The binder, an antibody Fv, covers a surface made largely of loops on an HTH crp-type domain-containing protein from Lactobacillus. This surface takes in the target's N-terminal segment, the end of a helix with the acidic loop that follows it, and a stretch near the C-terminus.

Target sequence: MISKIVTSIPVTYDTFHKPGLNMIQCLILQLINTYDDGIGTEVSNKVIANFFSISTRTVSRSISKLEKLKYISTIYDRNKAIRIIHVLEEE

Starting Fv: VH: EVKLDETGGGLVQPGRPMKLSCVASGFTFRKLNMNWVRQSPEKGLEWVAQIKNKANNYETYYSDSVKGRFTISRDDSKSSVYLQMNNLRVEDMGIYYCTGPGQFFSYWGQGTSVTVSS VL: DVVMTQTPLSLPVSLGDQASISCRSSQSLLGPDGNTYLRWYLQKPGQSPKVLIYKASNRASGVPDRFSGSGSGTDFTLKISRVEAEDLGVYFCSQSLNYPYTFGGGTKLEIK

Predicted starting complex, target first:
Amino acid sequence: MISKIVTSIPVTYDTFHKPGLNMIQCLILQLINTYDDGIGTEVSNKVIANFFSISTRTVSRSISKLEKLKYISTIYDRNKAIRIIHVLEEE
Amino acid sequence: EVKLDETGGGLVQPGRPMKLSCVASGFTFRKLNMNWVRQSPEKGLEWVAQIKNKANNYETYYSDSVKGRFTISRDDSKSSVYLQMNNLRVEDMGIYYCTGPGQFFSYWGQGTSVTVSS
Amino acid sequence: DVVMTQTPLSLPVSLGDQASISCRSSQSLLGPDGNTYLRWYLQKPGQSPKVLIYKASNRASGVPDRFSGSGSGTDFTLKISRVEAEDLGVYFCSQSLNYPYTFGGGTKLEIK
């Protein structure tokens, strides 16, 4: 039984057909979706990088692209040194 | 302000079904993973079931004590989550709460009472 | 299943006292994301549970700073620095790292 530990992600045709994103960016978005339980997620670039076996630099660039294209938004709580990622609705 | 309002409880005989409903207001319901939790004097607080949001394919999870008898479902257009309870047993009685997700939440409804008695 | 064990079962206090409640889990609650999936709830008489502390140590919105949570791994503590009448009720810990989500048996905070 799986809870907050994410070891797999669901994928569909729609997962890979997001305008403006390449394949790894689509997959990163879907992993963020899996972590976001409706109130955002604190998932780190290191966790994402480890999941896909990619560099944290690639993750950081992908997060920036996702935010620029309005697939996500980020909130940084400087007092607690945490980042919260919210998946945005398409449209 | 987020509000959760459970309904549908009452008195039911063993072996009979009952359906609980929970309506959410004041928040974007469709993104929330939703849970049912019950409370009885003898077992305390006990998680019953969860349904995930659309991004997670509406996947469902159940405690072993209710698998095969209970079904959680949702209707995002009505901001509602449901618990269909079949073949009710005396050990299922208690107060049933609808709860929201995680880290920042105090989303519990006021509960609906389920009494299972012959 | 992750077993959550609370002590004490009952904690009589005078108003203004400090109170300390212990919760122990049968497995670590540290997730792969670095978060600890331990929450504290208060259930006042006639009410549903209300979250006080999440991620072991973070106060939920609107919770007074006299409430503090600490601990890591499997051993957690909730402290109330100066108990007020509104703090009376039953305190529960819970974990949400692994299904099934599980709760402690509760600690009743009551007046001597």

Numbering runs sequentially along each chain. Antibody residues are marked heavy-chain or light-chain, and all others belong to the target. Every structure and outcome here comes from prediction, with no affinity measured. The starting Fv serves as the current lead.

## Variant 1: CDR-H1 and CDR-H3

Heavy-chain Arg30Asn + Gln103His + Phe105Ile is less likely to bind, by the model. In the current lead, heavy-chain Arg30 forms a salt bridge with Glu89, while heavy-chain Gln103 rests on Ile39 and heavy-chain Phe105 grazes it. Asparagine lacks the charge for that bridge, but the variant cannot be placed reliably, so the cause stays open.

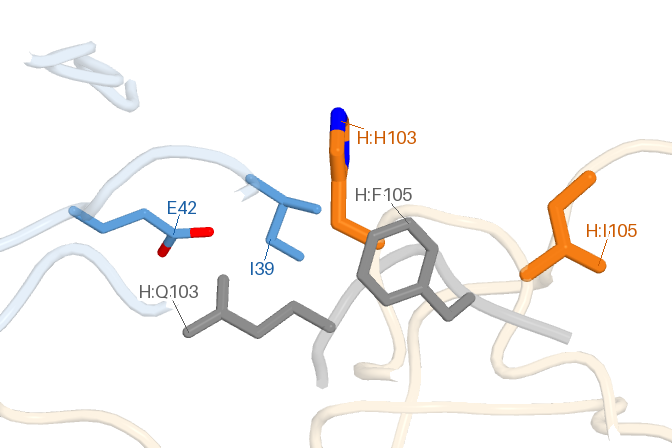
Heavy-chain Gln103His + Phe105Ile overlaid on the earlier pose near Ile39 and Glu42, with old side chains gray, new ones orange and target residues blue. Each close-up shows one of several predicted models, with close polar atoms joined by dashes; the text follows the consensus of the predictions, so the two can differ.

## Variant 2: CDR-L1 and CDR-L3

Light-chain Pro32Gly + Leu97Val + Tyr99Leu is predicted to boost binding and becomes the current lead. Light-chain Gly32 trades proline's packing on Ile5 for a backbone hydrogen bond with Lys4. Glycine is flexible and has the amide hydrogen that proline lacks, which may help it pair with this segment.

Light-chain Val97 keeps leucine's backbone bond to Lys4 and packing on Ile5, but loses the Ser3 bond and Lys4 packing. Light-chain Leu99 only brushes Met1, where tyrosine covered Met1 through Ser3. The credit belongs to the set.

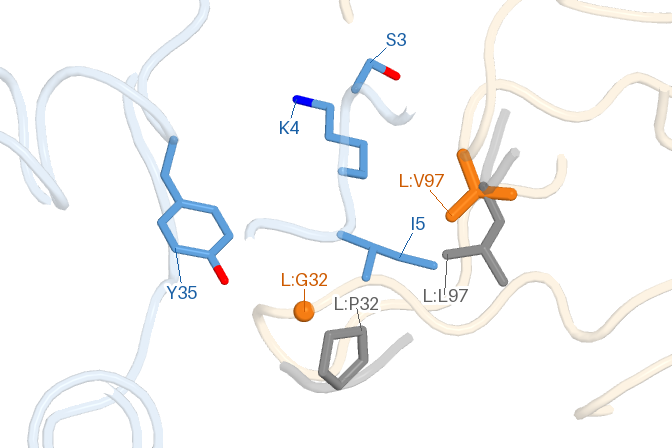
Light-chain Leu97Val + Pro32Gly beside Ser3, Lys4, Ile5 and Tyr35.

## Variant 3: CDR-H1, CDR-H3 and CDR-L1

With heavy-chain Leu32Gln + Gln103Val + light-chain Asn35Ser, computed binding holds about level, and the current lead stays. Each new residue repeats its predecessor's role: heavy-chain 32 lies against Gly38, heavy-chain 103 skims Ile39, and light-chain 35 hydrogen-bonds to Glu42. Bonds gained elsewhere, to Gln30 and Lys80, may offset those lost to Asp37 and Ser3.

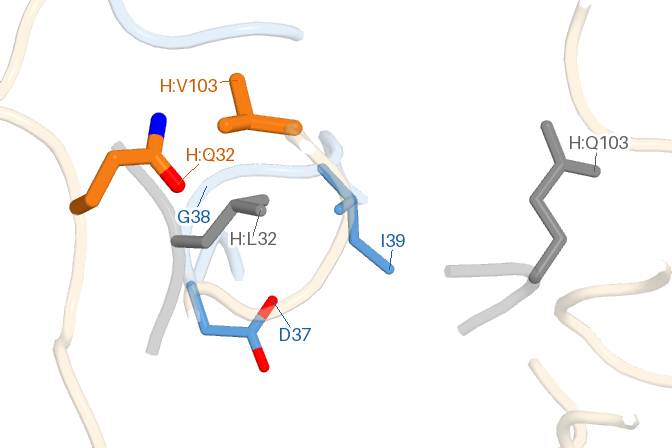
Heavy-chain Leu32Gln + Gln103Val near Asp37, Gly38 and Ile39.

## Variant 4: CDR-H2 and CDR-L2

Heavy-chain Asn56Leu + light-chain Asn58Tyr is about equal by the score and is not kept. The leucine settles against Pro10, Asn33 and Thr34, where asparagine made only glancing contact. The tyrosine, like the residue it replaces, scarcely reaches Lys80. Contacts with Asp37, Met1 and Ser3 lapse elsewhere, perhaps cancelling the added hydrophobic packing.

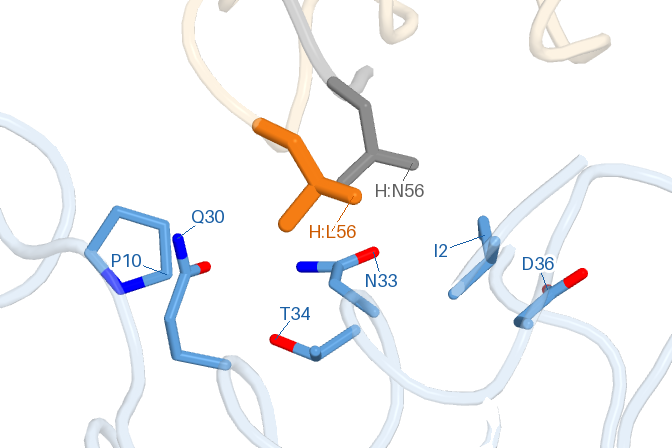
Heavy-chain Asn56Leu near Pro10, Asn33 and Thr34.

## Variant 5: CDR-L3

Light-chain Asn98Ser leaves predicted binding essentially unchanged, so the current lead stands. Both small polar residues lie against Ile2, suggesting that the amide is dispensable in this pose.

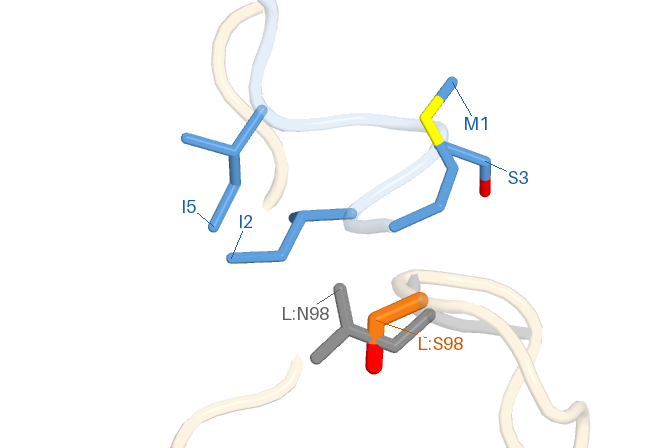
Light-chain Asn98Ser beside Met1, Ile2, Ser3 and Ile5.

## Variant 6: CDR-H3 and CDR-L1

Computed binding goes up sharply with heavy-chain Pro101Asn + light-chain Asn35Gly, which is carried forward. Both positions actually loosen their contacts. The proline packed on Asp37 and Ile39, which the new asparagine only skims, and the glycine gives up a hydrogen bond to Glu42.

The pose shifts, however. Heavy-chain Gln103 now pairs backbone to backbone with Gly38, the heavy-chain Ala55 backbone bonds to Gln30, and light-chain Asp33 bonds to Thr41. Heavy-chain Leu32 and Asn33 lose their hold on Gly38 and Asp37. Removing a proline and adding a glycine may free the loops to seat better, though neither substitution is tested alone.

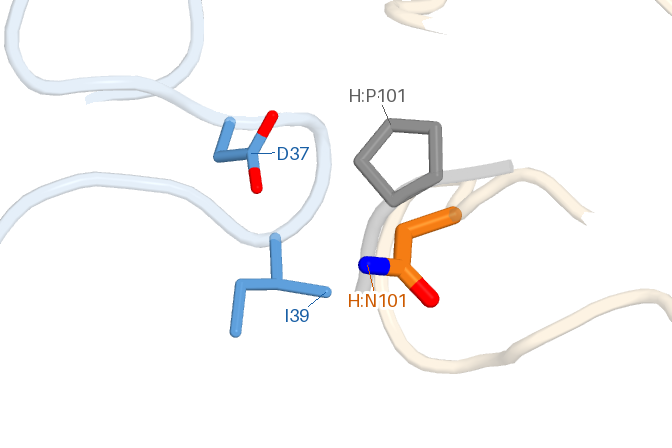
Heavy-chain Pro101Asn near Asp37 and Ile39, with the old binder overlaid on the new pose.

## Variant 7: CDR-H2, CDR-L1 and CDR-L3

Heavy-chain Asn56Tyr + light-chain Gly31Val + Val97Asp is computed to be strongly unfavorable, and no dependable pose emerges. In the current lead, heavy-chain Asn56 hydrogen-bonds to Thr34 and the Asn33 backbone. Light-chain Val97 packs on Lys4, which light-chain Gly31 just touches. Added bulk or the new charge could each disturb this fit.

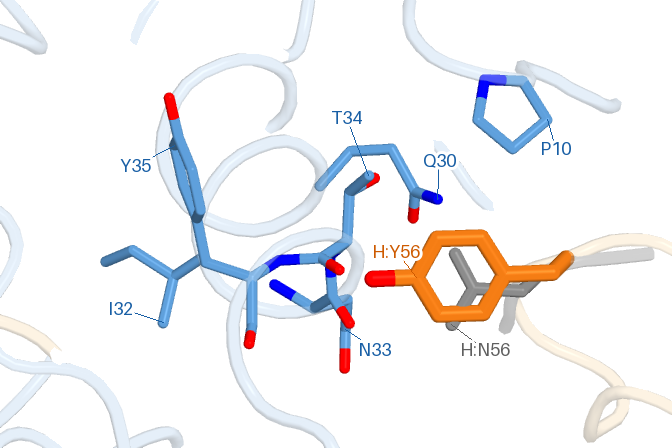
Heavy-chain Asn56Tyr overlaid on the earlier pose near Pro10, Gln30, Asn33 and Thr34.

## Variant 8: CDR-H3, CDR-L1 and CDR-L3

The model rates heavy-chain Phe105Val + light-chain Ser28Trp + Val97Gln far less likely to bind. The heavy-chain valine loses phenylalanine's faint contact with Ile39, and the polar glutamine no longer packs on Lys4. The tryptophan reaches Met1, where serine had no lasting contact, but this added packing does not rescue the combination.

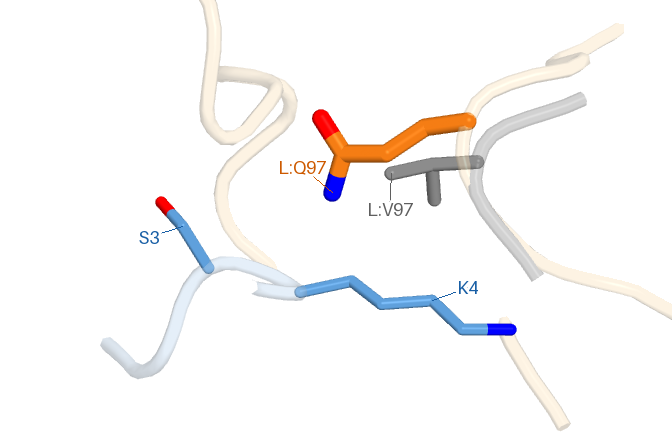
Light-chain Val97Gln beside Ser3 and Lys4.

## Variant 9: CDR-L3

Light-chain Val97Phe is superior by the score and takes over as the current lead. Valine packed only on Lys4, whereas phenylalanine covers Lys4 and Ile5 and restores the backbone bond with Lys4. Heavy-chain Lys52 and Tyr61 also gain hydrogen bonds to the Met1 backbone. The ring probably suits the nonpolar surface formed by isoleucine and lysine's hydrocarbon stem, steadying the whole N-terminal segment.

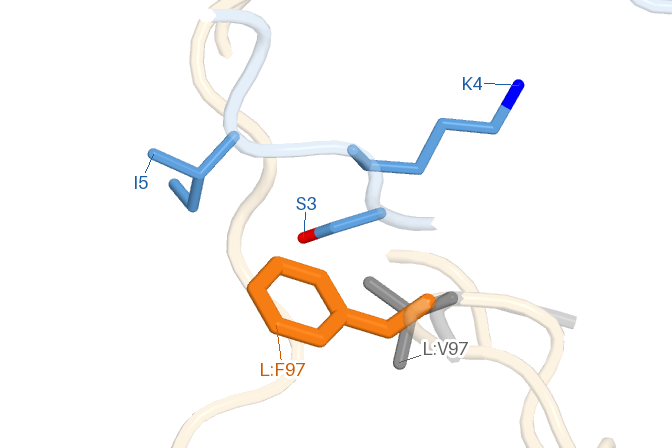
Light-chain Val97Phe beside Ser3, Lys4 and Ile5.

## Variant 10: CDR-H1 and CDR-L1

Heavy-chain Arg30Gln + light-chain Asp33Glu is predicted to diminish binding greatly. By now the arginine only brushes the acidic tail, Glu89 through Glu91, while the aspartate nestles against Tyr35 and Val43 and hydrogen-bonds to Thr41. Glutamate may be too long for that niche, or the lost positive charge may matter. The variant's pose is too uncertain to tell.

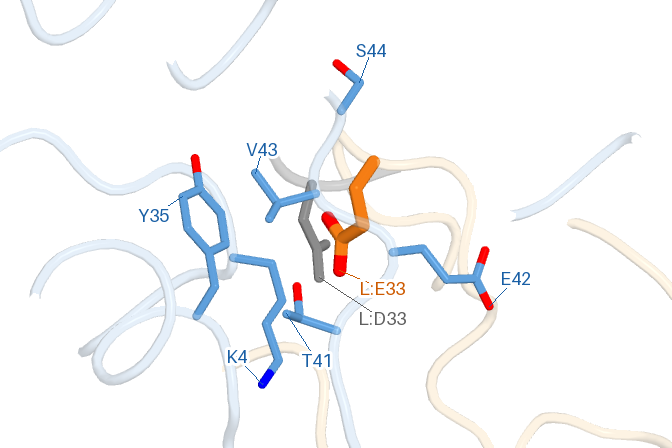
Light-chain Asp33Glu near Tyr35, Thr41 and Val43.

## Variant 11: CDR-L1 and CDR-L2

For light-chain Gly31Arg + Asp33Ser + Lys55Gly, computed binding goes down steeply, again without a trustworthy pose. Light-chain Lys55 normally lies on Ile39, bonds to the Gly40 backbone and forms a salt bridge with Glu42, and glycine has no side chain to do this. Serine removes the carboxylate near Thr41, and arginine puts bulk and positive charge where glycine skirted Lys4 and Ile5. Any of these could contribute.

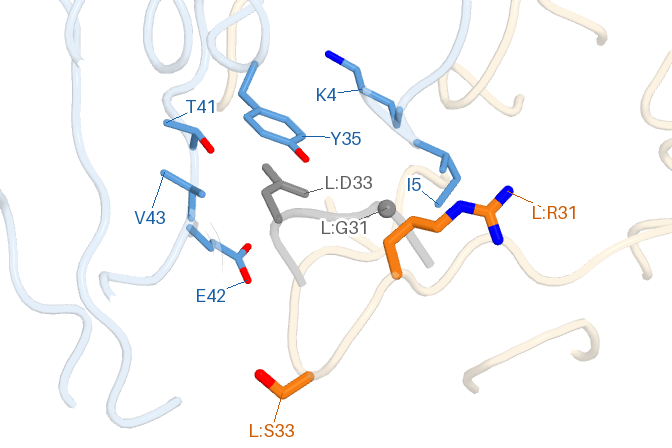
Light-chain Asp33Ser + Gly31Arg overlaid on the earlier pose near Lys4, Tyr35, Thr41 and Val43.

## Variant 12: CDR-H3, CDR-L1 and CDR-L3

Heavy-chain Phe104Asp + light-chain Leu30Met + Phe97Ala is inferior by the score. The aspartate loses slight contacts with Ile75 and His86, and the methionine grazes Ser3 instead of Ile5. Alanine gives up the packing on Lys4 and Ile5 and the Lys4 backbone bond, and the heavy-chain bonds to Met1 disappear. Losing the light-chain ring is a plausible cause, though it is not isolated here.

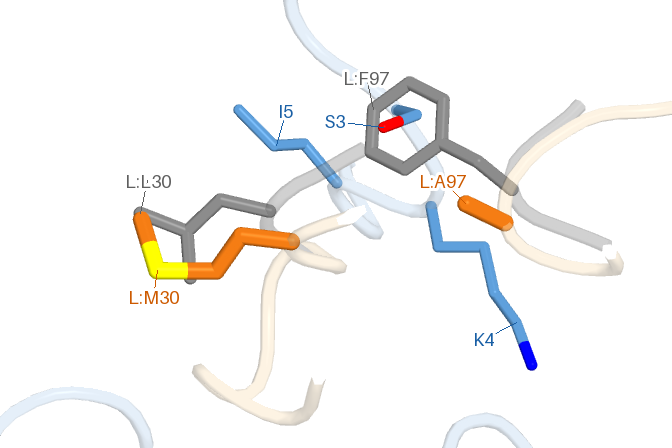
Light-chain Phe97Ala + Leu30Met beside Ser3, Lys4 and Ile5.

## Variant 13: CDR-L3

On its own, light-chain Phe97Asp is computed to be highly unfavorable. Aspartate hardly touches Lys4 and forms no salt bridge with it. The ring's packing, the Lys4 backbone bond and the heavy-chain bonds to Met1 all vanish. Together with the valine, glutamine and alanine variants, this suggests that the position needs nonpolar bulk more than a complementary charge.

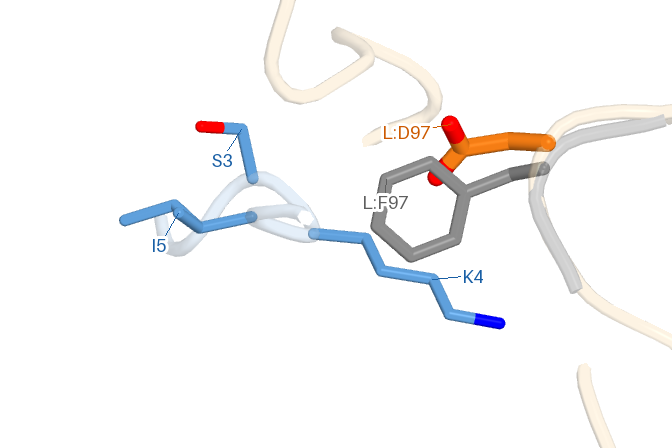
Light-chain Phe97Asp beside Ser3, Lys4 and Ile5.

## Variant 14: CDR-H1 and CDR-L3

Heavy-chain Thr28Ser + light-chain Asn98Ser is more likely to bind, by the model, and becomes the current lead. Heavy-chain Ser28 keeps threonine's hydrogen bond to Glu89 but sheds its packing. Light-chain Ser98 rests on Ser3, where asparagine made a hydrogen bond. Elsewhere, heavy-chain Asn101 gains a bond to Asp37 and heavy-chain Lys52 loses its bond to Met1.

These contacts do not clearly explain the gain. Light-chain Asn98Ser was neutral in variant 5, but the pose has since changed, so neither substitution can claim the credit.

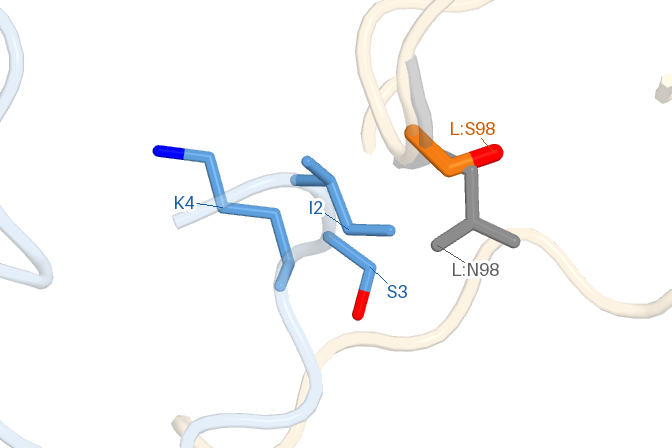
Light-chain Asn98Ser beside Ile2, Ser3 and Lys4.

## Variant 15: CDR-L1 and CDR-L3

Light-chain Arg39Glu + Leu99Trp is predicted to diminish binding severely. Tryptophan preserves leucine's packing and backbone bond with Ile2, while glutamate loses arginine's marginal contact with Ile39. Heavy-chain Asn101 and Gln103 lose their bonds to Asp37 and Gly38, and light-chain Lys55 comes off Ile39. Reversing a charge near this acidic loop may repel it, although the tryptophan cannot be ruled out.

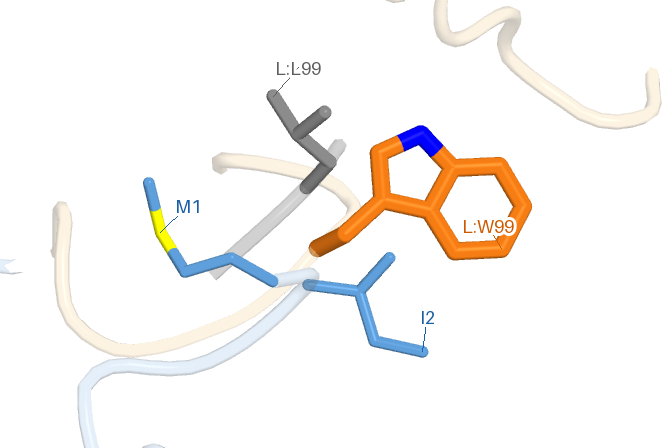
Light-chain Leu99Trp beside Met1 and Ile2.

## Variant 16: CDR-H3

Computed binding goes down with heavy-chain Gly102Ser. Glycine lightly touches Asp37 through Ile39, and serine retains only the contacts with Gly38 and Ile39. So small a change explains little, but the loop may need a backbone shape that glycine adopts more easily.

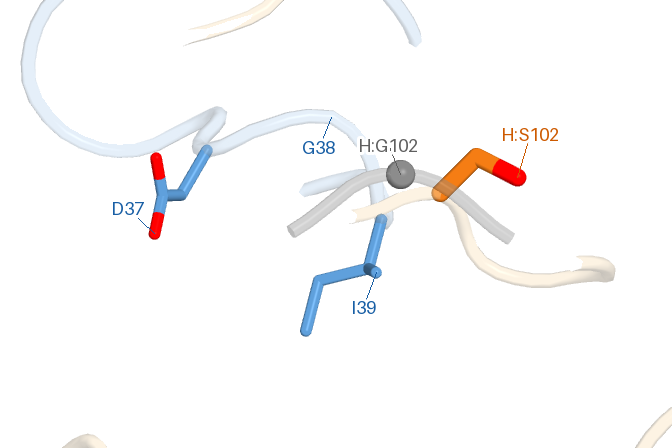
Heavy-chain Gly102Ser near Asp37, Gly38 and Ile39.

## What the target asks of a binder

The best design is variant 14, which has a confidently modelled interface and is far superior to the start by the score. It carries heavy-chain Thr28Ser + Pro101Asn and light-chain Pro32Gly + Asn35Gly + Leu97Phe + Asn98Ser + Tyr99Leu.

Final Fv: VH: EVKLDETGGGLVQPGRPMKLSCVASGFSFRKLNMNWVRQSPEKGLEWVAQIKNKANNYETYYSDSVKGRFTISRDDSKSSVYLQMNNLRVEDMGIYYCTGNGQFFSYWGQGTSVTVSS VL: DVVMTQTPLSLPVSLGDQASISCRSSQSLLGGDGGTYLRWYLQKPGQSPKVLIYKASNRASGVPDRFSGSGSGTDFTLKISRVEAEDLGVYFCSQSFSLPYTFGGGTKLEIK

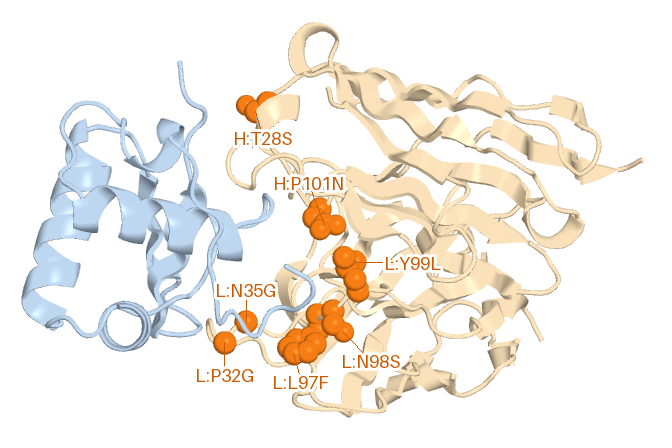
The whole final complex, with the target pale blue, the binder pale orange and side chains that differ from the start as orange spheres.

Along the target's N-terminal segment, the predictions favor backbone pairing supported by nonpolar packing. The clearest case is an aromatic ring at light-chain 97, covering Lys4 and Ile5. Light-chain Gly32 and Leu99 add backbone bonds to Lys4 and Ile2.

At the loop from Asp37 to Val43, they favor flexibility and well-placed polar groups: heavy-chain Asn101 and Gly102 with light-chain Gly35, a short carboxylate at light-chain 33 for Thr41, and a lysine at light-chain 55 for Glu42. Small hydrogen-bonding residues at heavy-chain 28 and 56 meet Glu89 and Asn33. Apart from the glycine at heavy-chain 102, these preferences rest on grouped substitutions and are less certain.

The predictions argue most directly against aspartate at light-chain 97 and serine at heavy-chain 102. More tentatively, they disfavor other small or polar residues at light-chain 97, enlarging light-chain Gly31, altering light-chain Asp33, and removing positive charge from heavy-chain 30 or light-chain 39 and 55, which face the target's acidic regions.